The starting design was a 116-residue nanobody set against a CAP domain-containing protein from Micromonosporaceae, touching it with all three CDR loops and part of the framework.

Target sequence: MTENKALTAAARTHSAWMAQTGTFSHTGNAGSNFVARAKAAGYAKPSAENIAYGYRTADTVVQGWMNSTGHRTNILNCKSTTVGVGVVFSASGTPYYTQDFGF

Starting nanobody: QVQLQESGGGLVQAGGSLRLSCVASGRTFRIDSAVWFRQAPGKERKFVAAILGGITNYAESVKGRFTISRDNAKNTVHLQMNSLKPEDTAVYYCHSDDLDYYEGYWGKGTQVTVSS

Co-folded model of the target and the binder:
């Protein structure tokens, strides 16, 4: 999988919104879902999204996603060709993670 | 339709213990990850504990006192709360991610009250 700058921007923006508002959800600013956020960032064909909260390092969050059946399926989807990841820390130092995939 | 339901709250003296449970009522929704939050009156919801793929994480204020766990056979997530303090008084909510709909479910909350 190849990093995509539009997906990375969408993922960072969602993580920033979650960190700013304290809301942990796939539903984001203005009621947006990940499809709307990716398209607004310029990516036409988003495929999946994973989120996580509070984990100290990227390695621990990826391990958690890989051990979770639904999240692992999003990572291993062979139809996805691109990925973007955003992590943003809240004012209290808590990390919010978003991982967006595209076809 | 999936509903999460918390249980196990109540009134307990400081130093006591409670075990919270979070169950899903939908047959097609398996709790694979979960986050516990708590909300005291007039305060924002605060993170308590998370479990994701067996990897756990805790708020600093509850480390060593609270343990999150998942029982796959019963499709249930638990929060064992030991050495409770009056500062732990709050409504406790569970949240679990549903990737089929790219959203999550919240329970209605269970009240925990710790008296001195």
């Amino acid at each position: 999988m190849t990093e995509n700058k539009a997906l990375t921007a969408a993922a960072r923006t969602h993580s920033a919104w979650m960190a700013q508002t304290g809301t942990f959800s796939h539903t984001g600013n203005a009621g947006s879902n990940f499809v709307a956020r990716a398209k607004a960032a310029g990516y036409a064909k988003p495929s999946a999204e994973n989120i996580a909260y509070g984990y100290r390092t990227a390695d621990t969050v990826v391990q958690g996603w890989m051990n979770s059946t639904g999240h692992r399926t999003n990572i291993l989807n062979c139809k996805s060709t691109t990925v973007g990841v955003g992590v943003v820390f809240s004012a209290s130092g808590t990390p919010y993670y978003t991982q967006d995939f595209g076809f | 339709q999936v509903q999460l339901q918390e249980s196990g709250g109540g009134l307990v003296q400081a130093g006591g213990s409670l075990r919270l449970s979070c169950v899903a009522s939908g047959r097609t929704f398996r709790i694979d990850s979960a986050v516990w939050f708590r909300q005291a009156p007039g305060k924002e919801r605060k993170f308590v504990a998370a479990i994701l793929g067996g990897i756990t994480n805790y708020a600093e204020s509850v480390k060593g006192r609270f343990t999150i766990s998942r029982d796959n056979a019963k499709n249930t997530v638990h929060l064992q709360m030991n050495s409770l303090k009056p500062e732990d008084t709050a409504v406790y909510y569970c949240h679990s991610d549903d990737l089929d709909y790219y959203e999550g479910y919240w329970g209605k909350g269970t009240q925990v009250t710790v008296s001195s």

Residues are numbered sequentially along each chain, without an antibody numbering scheme. The nanobody's CDR2 gathered around target Tyr55 and the helix bearing Gly64 and Asn67. CDR3 reached target His26, Phe34 and His71, CDR1 met Ser68, and two framework phenylalanines rested on target Tyr53. All structures and binding effects here were computed, and none has been tested experimentally.

## Design 1: positions 57, 97 and 99

The first design changed asparagine 57 to leucine, aspartate 97 to tyrosine and leucine 99 to glutamine, and was predicted to bind more loosely than the parent sequence, meaning the best design so far. Binder Asn57 had hydrogen-bonded to the backbone of target Gly54, while binder Asp97 and Leu99 had both engaged target His71. No reliable pose emerged to show which change mattered.

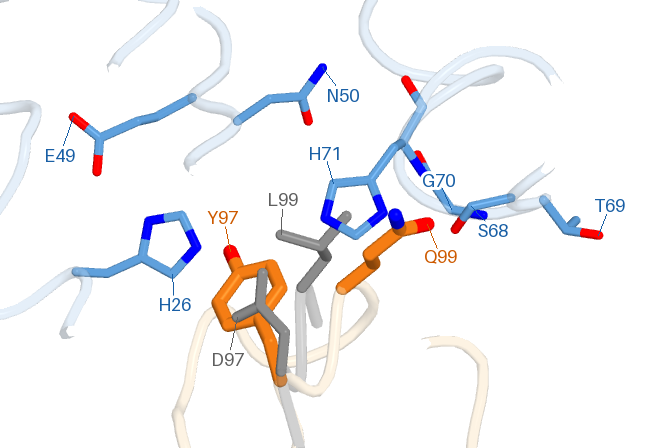
Leucine 99 to glutamine and aspartate 97 to tyrosine, laid onto the parent's pose near target His26 and His71, with old side chains gray, new ones orange and target residues blue. The close-ups each come from a single predicted structure, whose polar contacts are dashed; only those that persist from model to model count as bonds in the text.

## Design 2: positions 32, 99 and 102

Changing aspartate 32 to leucine, leucine 99 to lysine and tyrosine 102 to phenylalanine was a predicted loss for binding. The variant could not be placed with confidence. It lacked the polar groups that had bonded to target Ser68 and Asn74 and carried a charge where leucine had packed, any of which might have hurt.

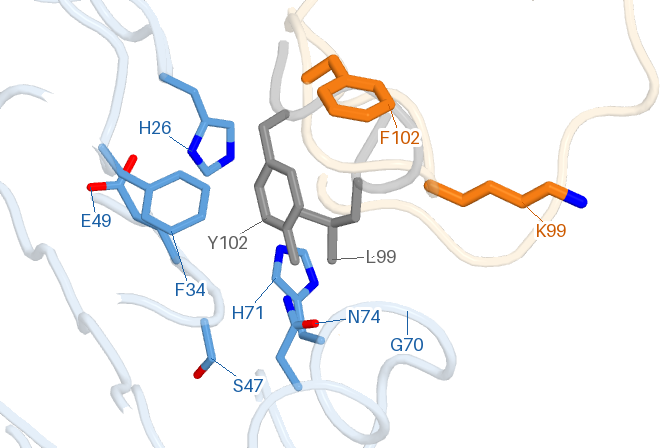
Tyrosine 102 to phenylalanine and leucine 99 to lysine, near target His26, Phe34, His71 and Asn74.

## Design 3: position 53

With glycine 53 changed to tyrosine, modeled binding loosened. The glycine's backbone had hydrogen-bonded to target Asn67. The new pose was uncertain, but this turn of CDR2 may have needed glycine's flexibility or small size.

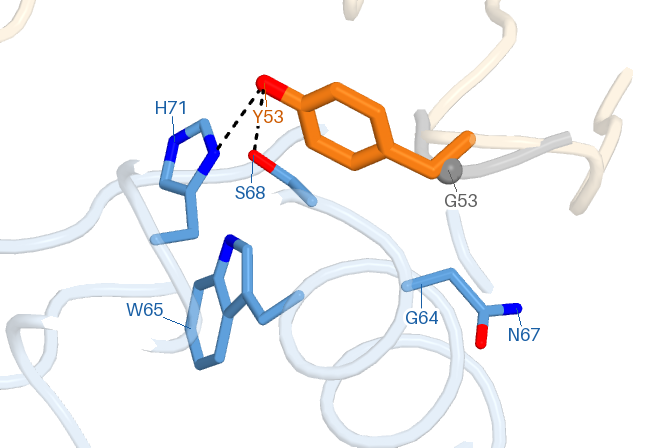
Glycine 53 to tyrosine, near target Trp65, Asn67 and Ser68.

## Design 4: position 102

Here the substitution was tyrosine 102 to aspartate, and the result was a weaker predicted binder. The ring had lain against target His26, Phe34, Ala48 and Glu49. No dependable pose was found, though a short acid would probably cover less of that patch and be repelled by Glu49.

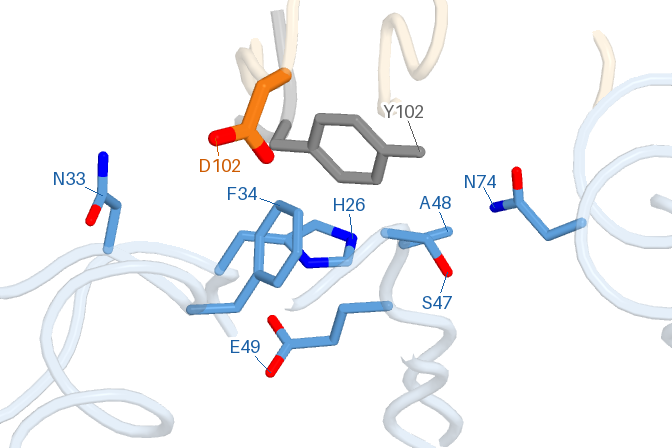
Tyrosine 102 to aspartate, near target His26, Phe34 and Glu49.

## Design 5: positions 33, 53 and 55

Serine 33 to aspartate, glycine 53 to leucine and isoleucine 55 to proline together cost predicted affinity. Binder Ile55 had touched target Gln63 and Gly64 and bonded through its backbone to target Tyr55. Proline restricts the backbone and lacks an amide hydrogen, but with several changes and no clear pose, the cause stayed open.

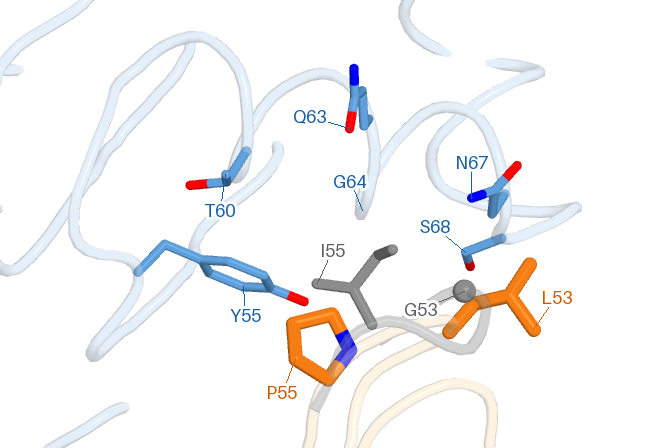
Isoleucine 55 to proline and glycine 53 to leucine, near target Tyr55, Gln63 and Asn67.

## Design 6: position 57

When we changed asparagine 57 to aspartate, computed binding held about steady. The similarly shaped side chain still leaned on target Tyr55, and its hydrogen bond moved from the backbone of target Gly54 to that of Tyr55. It looked like an even trade and was not carried forward.

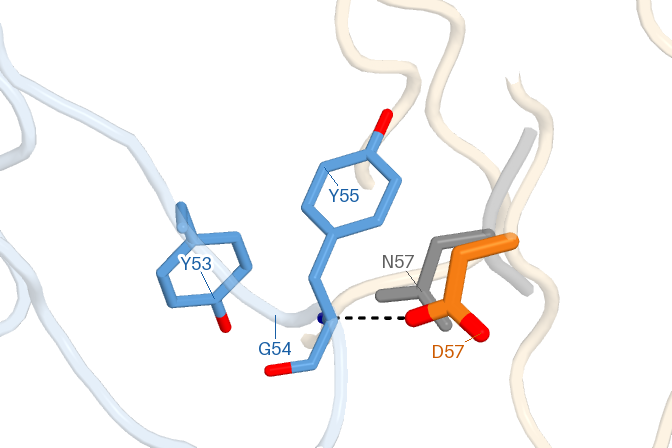
Asparagine 57 to aspartate, near target Tyr53, Gly54 and Tyr55.

## Design 7: position 102

This design changed tyrosine 102 to arginine and was expected to bind less tightly than the parent sequence. Its placement was unresolved. A positive charge might have seemed a match for target Glu49, but with both charges faring worse than tyrosine, the ring's fit against target His26 and Phe34 probably mattered more.

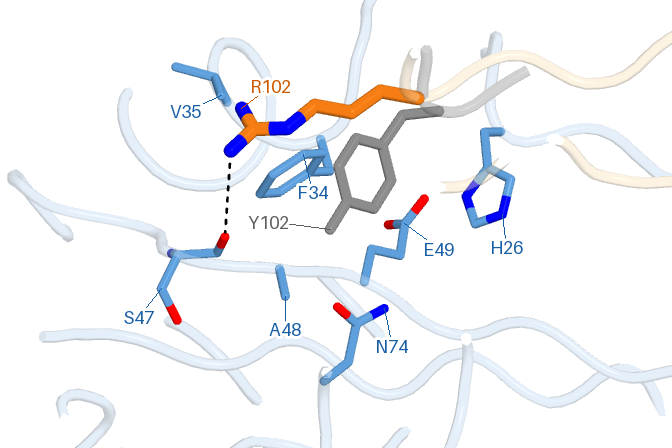
Tyrosine 102 to arginine, near target His26, Phe34 and Glu49.

## Design 8: positions 56, 57 and 97

Threonine 56 to alanine, asparagine 57 to glutamate and aspartate 97 to glutamate amounted to a predicted gain for binding. Binder Asp97 had hydrogen-bonded to target His71, whereas Glu97, one carbon longer, reached both His71 and His26. Binder Glu57 stayed against target Tyr55 but gave up the bond to Gly54, and position 56 only grazed the target before and after.

The longer reach to the histidines was a plausible explanation, although no design isolated it. All three substitutions entered the parent sequence.

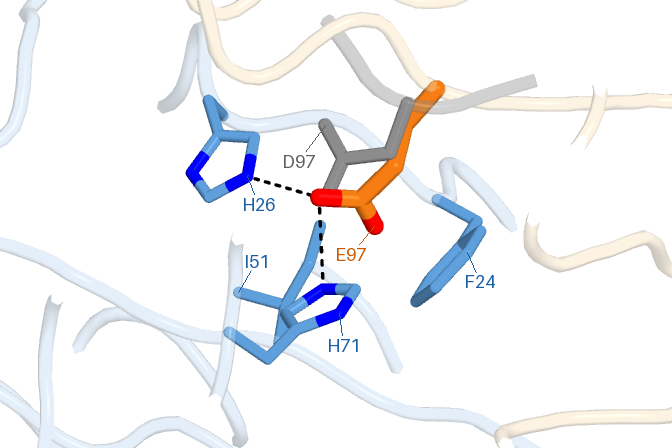
Aspartate 97 to glutamate, near target Phe24, His26 and His71.

## Design 9: positions 52, 56 and 57

With leucine 52 changed to serine, alanine 56 to threonine and glutamate 57 to asparagine, predicted binding became far looser, and no trustworthy pose remained. The latter two substitutions restored starting residues, so suspicion fell on the first. Binder Leu52 had nestled among target Tyr55, Gly64 and Trp65, a largely nonpolar surface that serine would fill poorly.

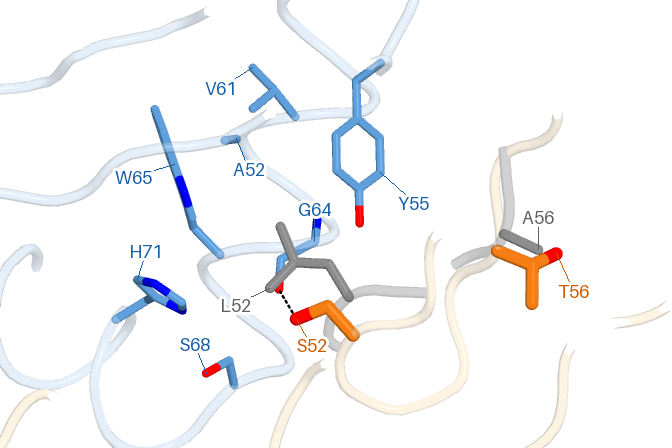
Leucine 52 to serine and alanine 56 to threonine, near target Tyr55, Gly64 and Trp65.

## Design 10: positions 57, 99 and 102

Next came glutamate 57 to isoleucine, leucine 99 to asparagine and tyrosine 102 to tryptophan, giving a looser modeled binder. Binder Trp102 kept the tyrosine's contacts, Ile57 spread onto target Gly54, and Asn99 gained a hydrogen bond to target His71 but lost touch with His26. Elsewhere, binder Phe47 and Ala50 lost contacts along target Tyr53 to Tyr55. The new interactions apparently did not repay the losses.

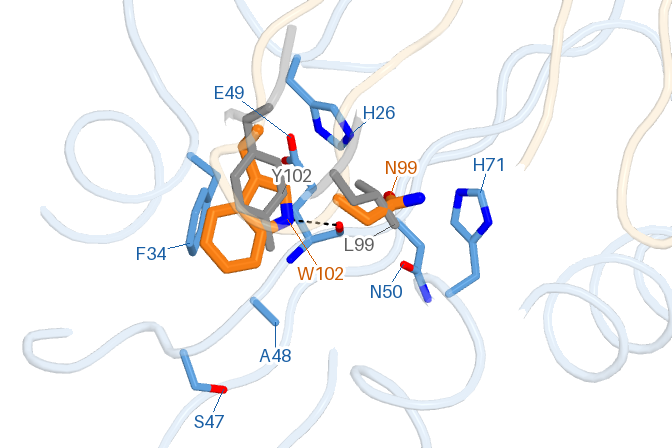
Tyrosine 102 to tryptophan and leucine 99 to asparagine, near target His26, Phe34 and His71.

## Design 11: positions 35, 53 and 55

Valine 35 to phenylalanine, glycine 53 to glutamine and isoleucine 55 to tyrosine were a large predicted loss. The original residues had met target Tyr53, Asn67 and Tyr55, respectively. Each replacement was bulkier, so crowding was plausible, though there was no firm pose to confirm it.

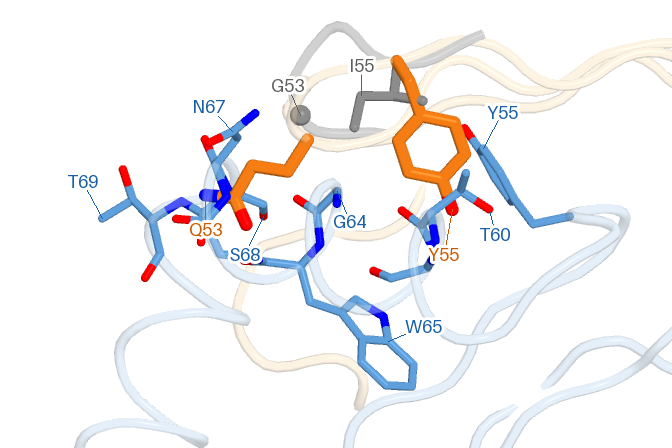
Isoleucine 55 to tyrosine and glycine 53 to glutamine, laid onto the parent's pose near target Tyr55, Gly64 and Asn67.

## Design 12: position 50

Once alanine 50 was changed to proline, modeled binding tightened. Proline still sat against target Tyr55, although backbone hydrogen bonds from binder positions 50 and 47 disappeared. Binder Glu57 and Glu60 gained salt bridges to target Arg56, which also came near the like charge of binder Lys63. The rigid ring may have helped indirectly by adjusting how CDR2 sat. Pro50 joined the parent sequence.

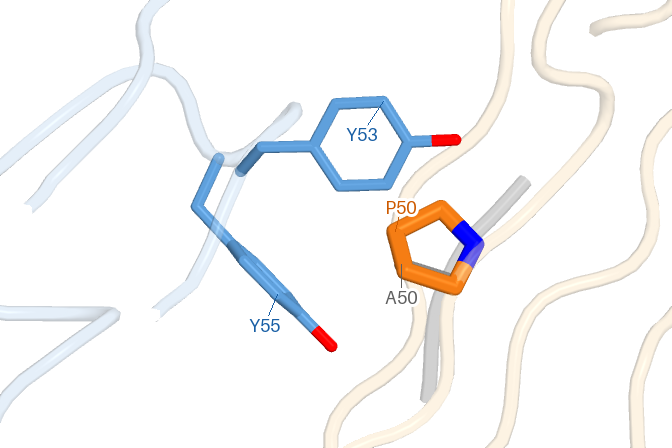
Alanine 50 to proline, near target Tyr53 and Tyr55.

## Design 13: positions 33, 53 and 56

This design combined serine 33 to aspartate, glycine 53 to leucine and alanine 56 to threonine, and was predicted to bind far more weakly. Binder Ser33 and Ala56 had only brushed the target, while Gly53 had bonded to target Asn67. Like the earlier designs replacing that glycine, it had no convincing pose, though the new charge near target His71 could also have contributed.

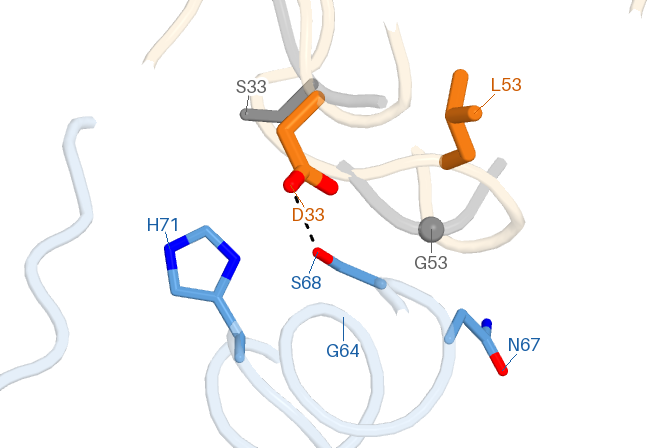
Glycine 53 to leucine and serine 33 to aspartate, near target Asn67, Ser68 and His71.

## Design 14: position 58

Tyrosine 58 to valine was a setback for computed binding. The tyrosine had made a backbone hydrogen bond to target Arg56, and valine kept no lasting contact. Since valine has the same backbone groups, the ring may have helped hold this stretch in position.

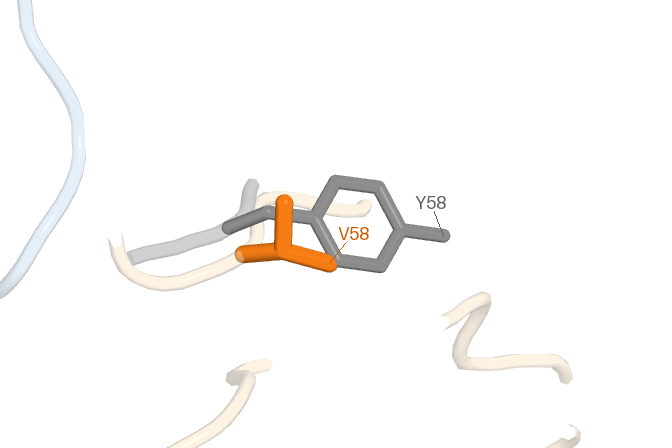
Tyrosine 58 to valine, with no target residue close enough to be drawn.

## Design 15: position 54

When we changed glycine 54 to serine, predicted binding grew tighter. The glycine had made no consistent contact, whereas serine hydrogen-bonded to target Asn67 through both backbone and side chain, replacing the bond from binder Gly53. Binder Ile55 also settled against Asn67, and binder Asp32 gained contacts with target Thr69 and Gly70. A small hydroxyl seemed well suited to the asparagine's amide, and Ser54 was kept.

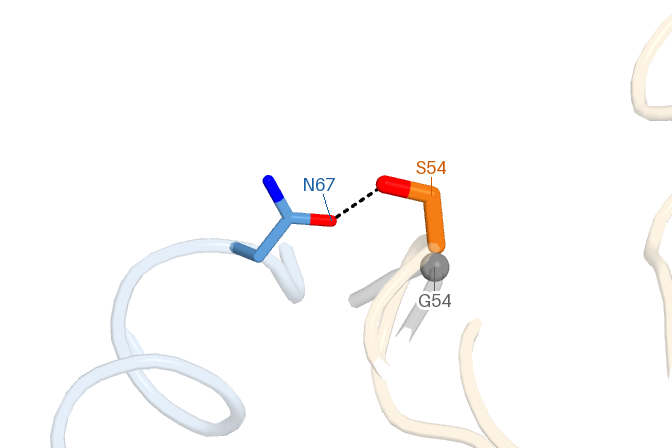
Glycine 54 to serine, beside target Asn67.

## Design 16: position 57

The substitution here was glutamate 57 to lysine, and the resulting binder was predicted to be far looser than the parent sequence. Both side chains rested on target Tyr55, so the direct contacts did not explain the drop. Repulsion from nearby target Arg56 was a reasonable guess, given that asparagine and both acids had been tolerated here.

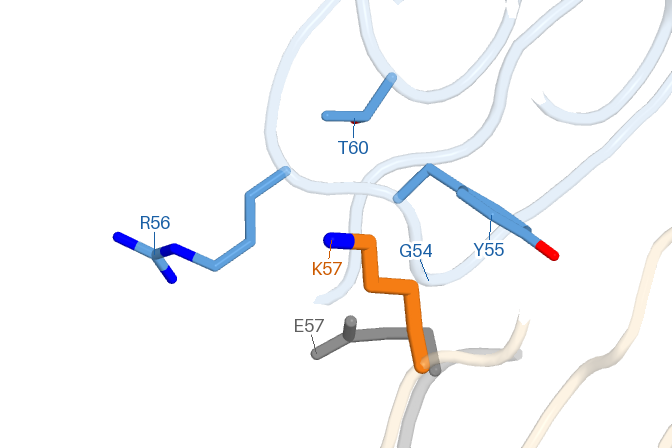
Glutamate 57 to lysine, near target Tyr55 and Arg56.

## What the predictions favored

Design 15 was the best overall, with a confidently modeled interface and far better predicted binding than the start. It carried alanine 50 to proline, glycine 54 to serine, threonine 56 to alanine, asparagine 57 to glutamate and aspartate 97 to glutamate.

Final nanobody: QVQLQESGGGLVQAGGSLRLSCVASGRTFRIDSAVWFRQAPGKERKFVAPILGSIAEYAESVKGRFTISRDNAKNTVHLQMNSLKPEDTAVYYCHSEDLDYYEGYWGKGTQVTVSS

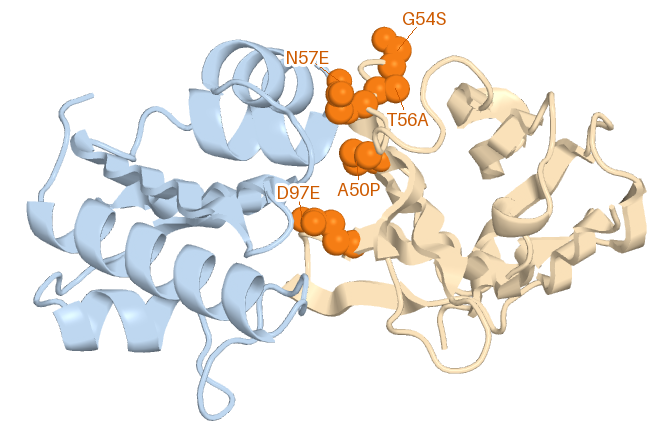
The final complex, with the target pale blue, the binder pale orange and side chains that differ from the start as orange spheres.

The predictions favored a snug nonpolar core, with binder Pro50 and Leu52 on target Tyr55, binder Ile55 along the neighboring helix, and binder Val35, Phe37 and Phe47 on target Tyr53. Around it, they favored polar groups of suitable reach: Ser54 for target Asn67, Asp32 for target Ser68 and, probably, Glu97 for target His26 and His71. Binder Leu99 covered those histidines, Tyr102 suited the patch at target Phe34, and Glu57 and Tyr58 suited the region around target Arg56.

The clearest things to avoid, according to the models, were lysine at binder position 57, either charge at 102, valine at 58 and a large residue in place of Gly53. Combined substitutions also argued, less directly, against a small polar residue at 52 and extra bulk at 35 and 55.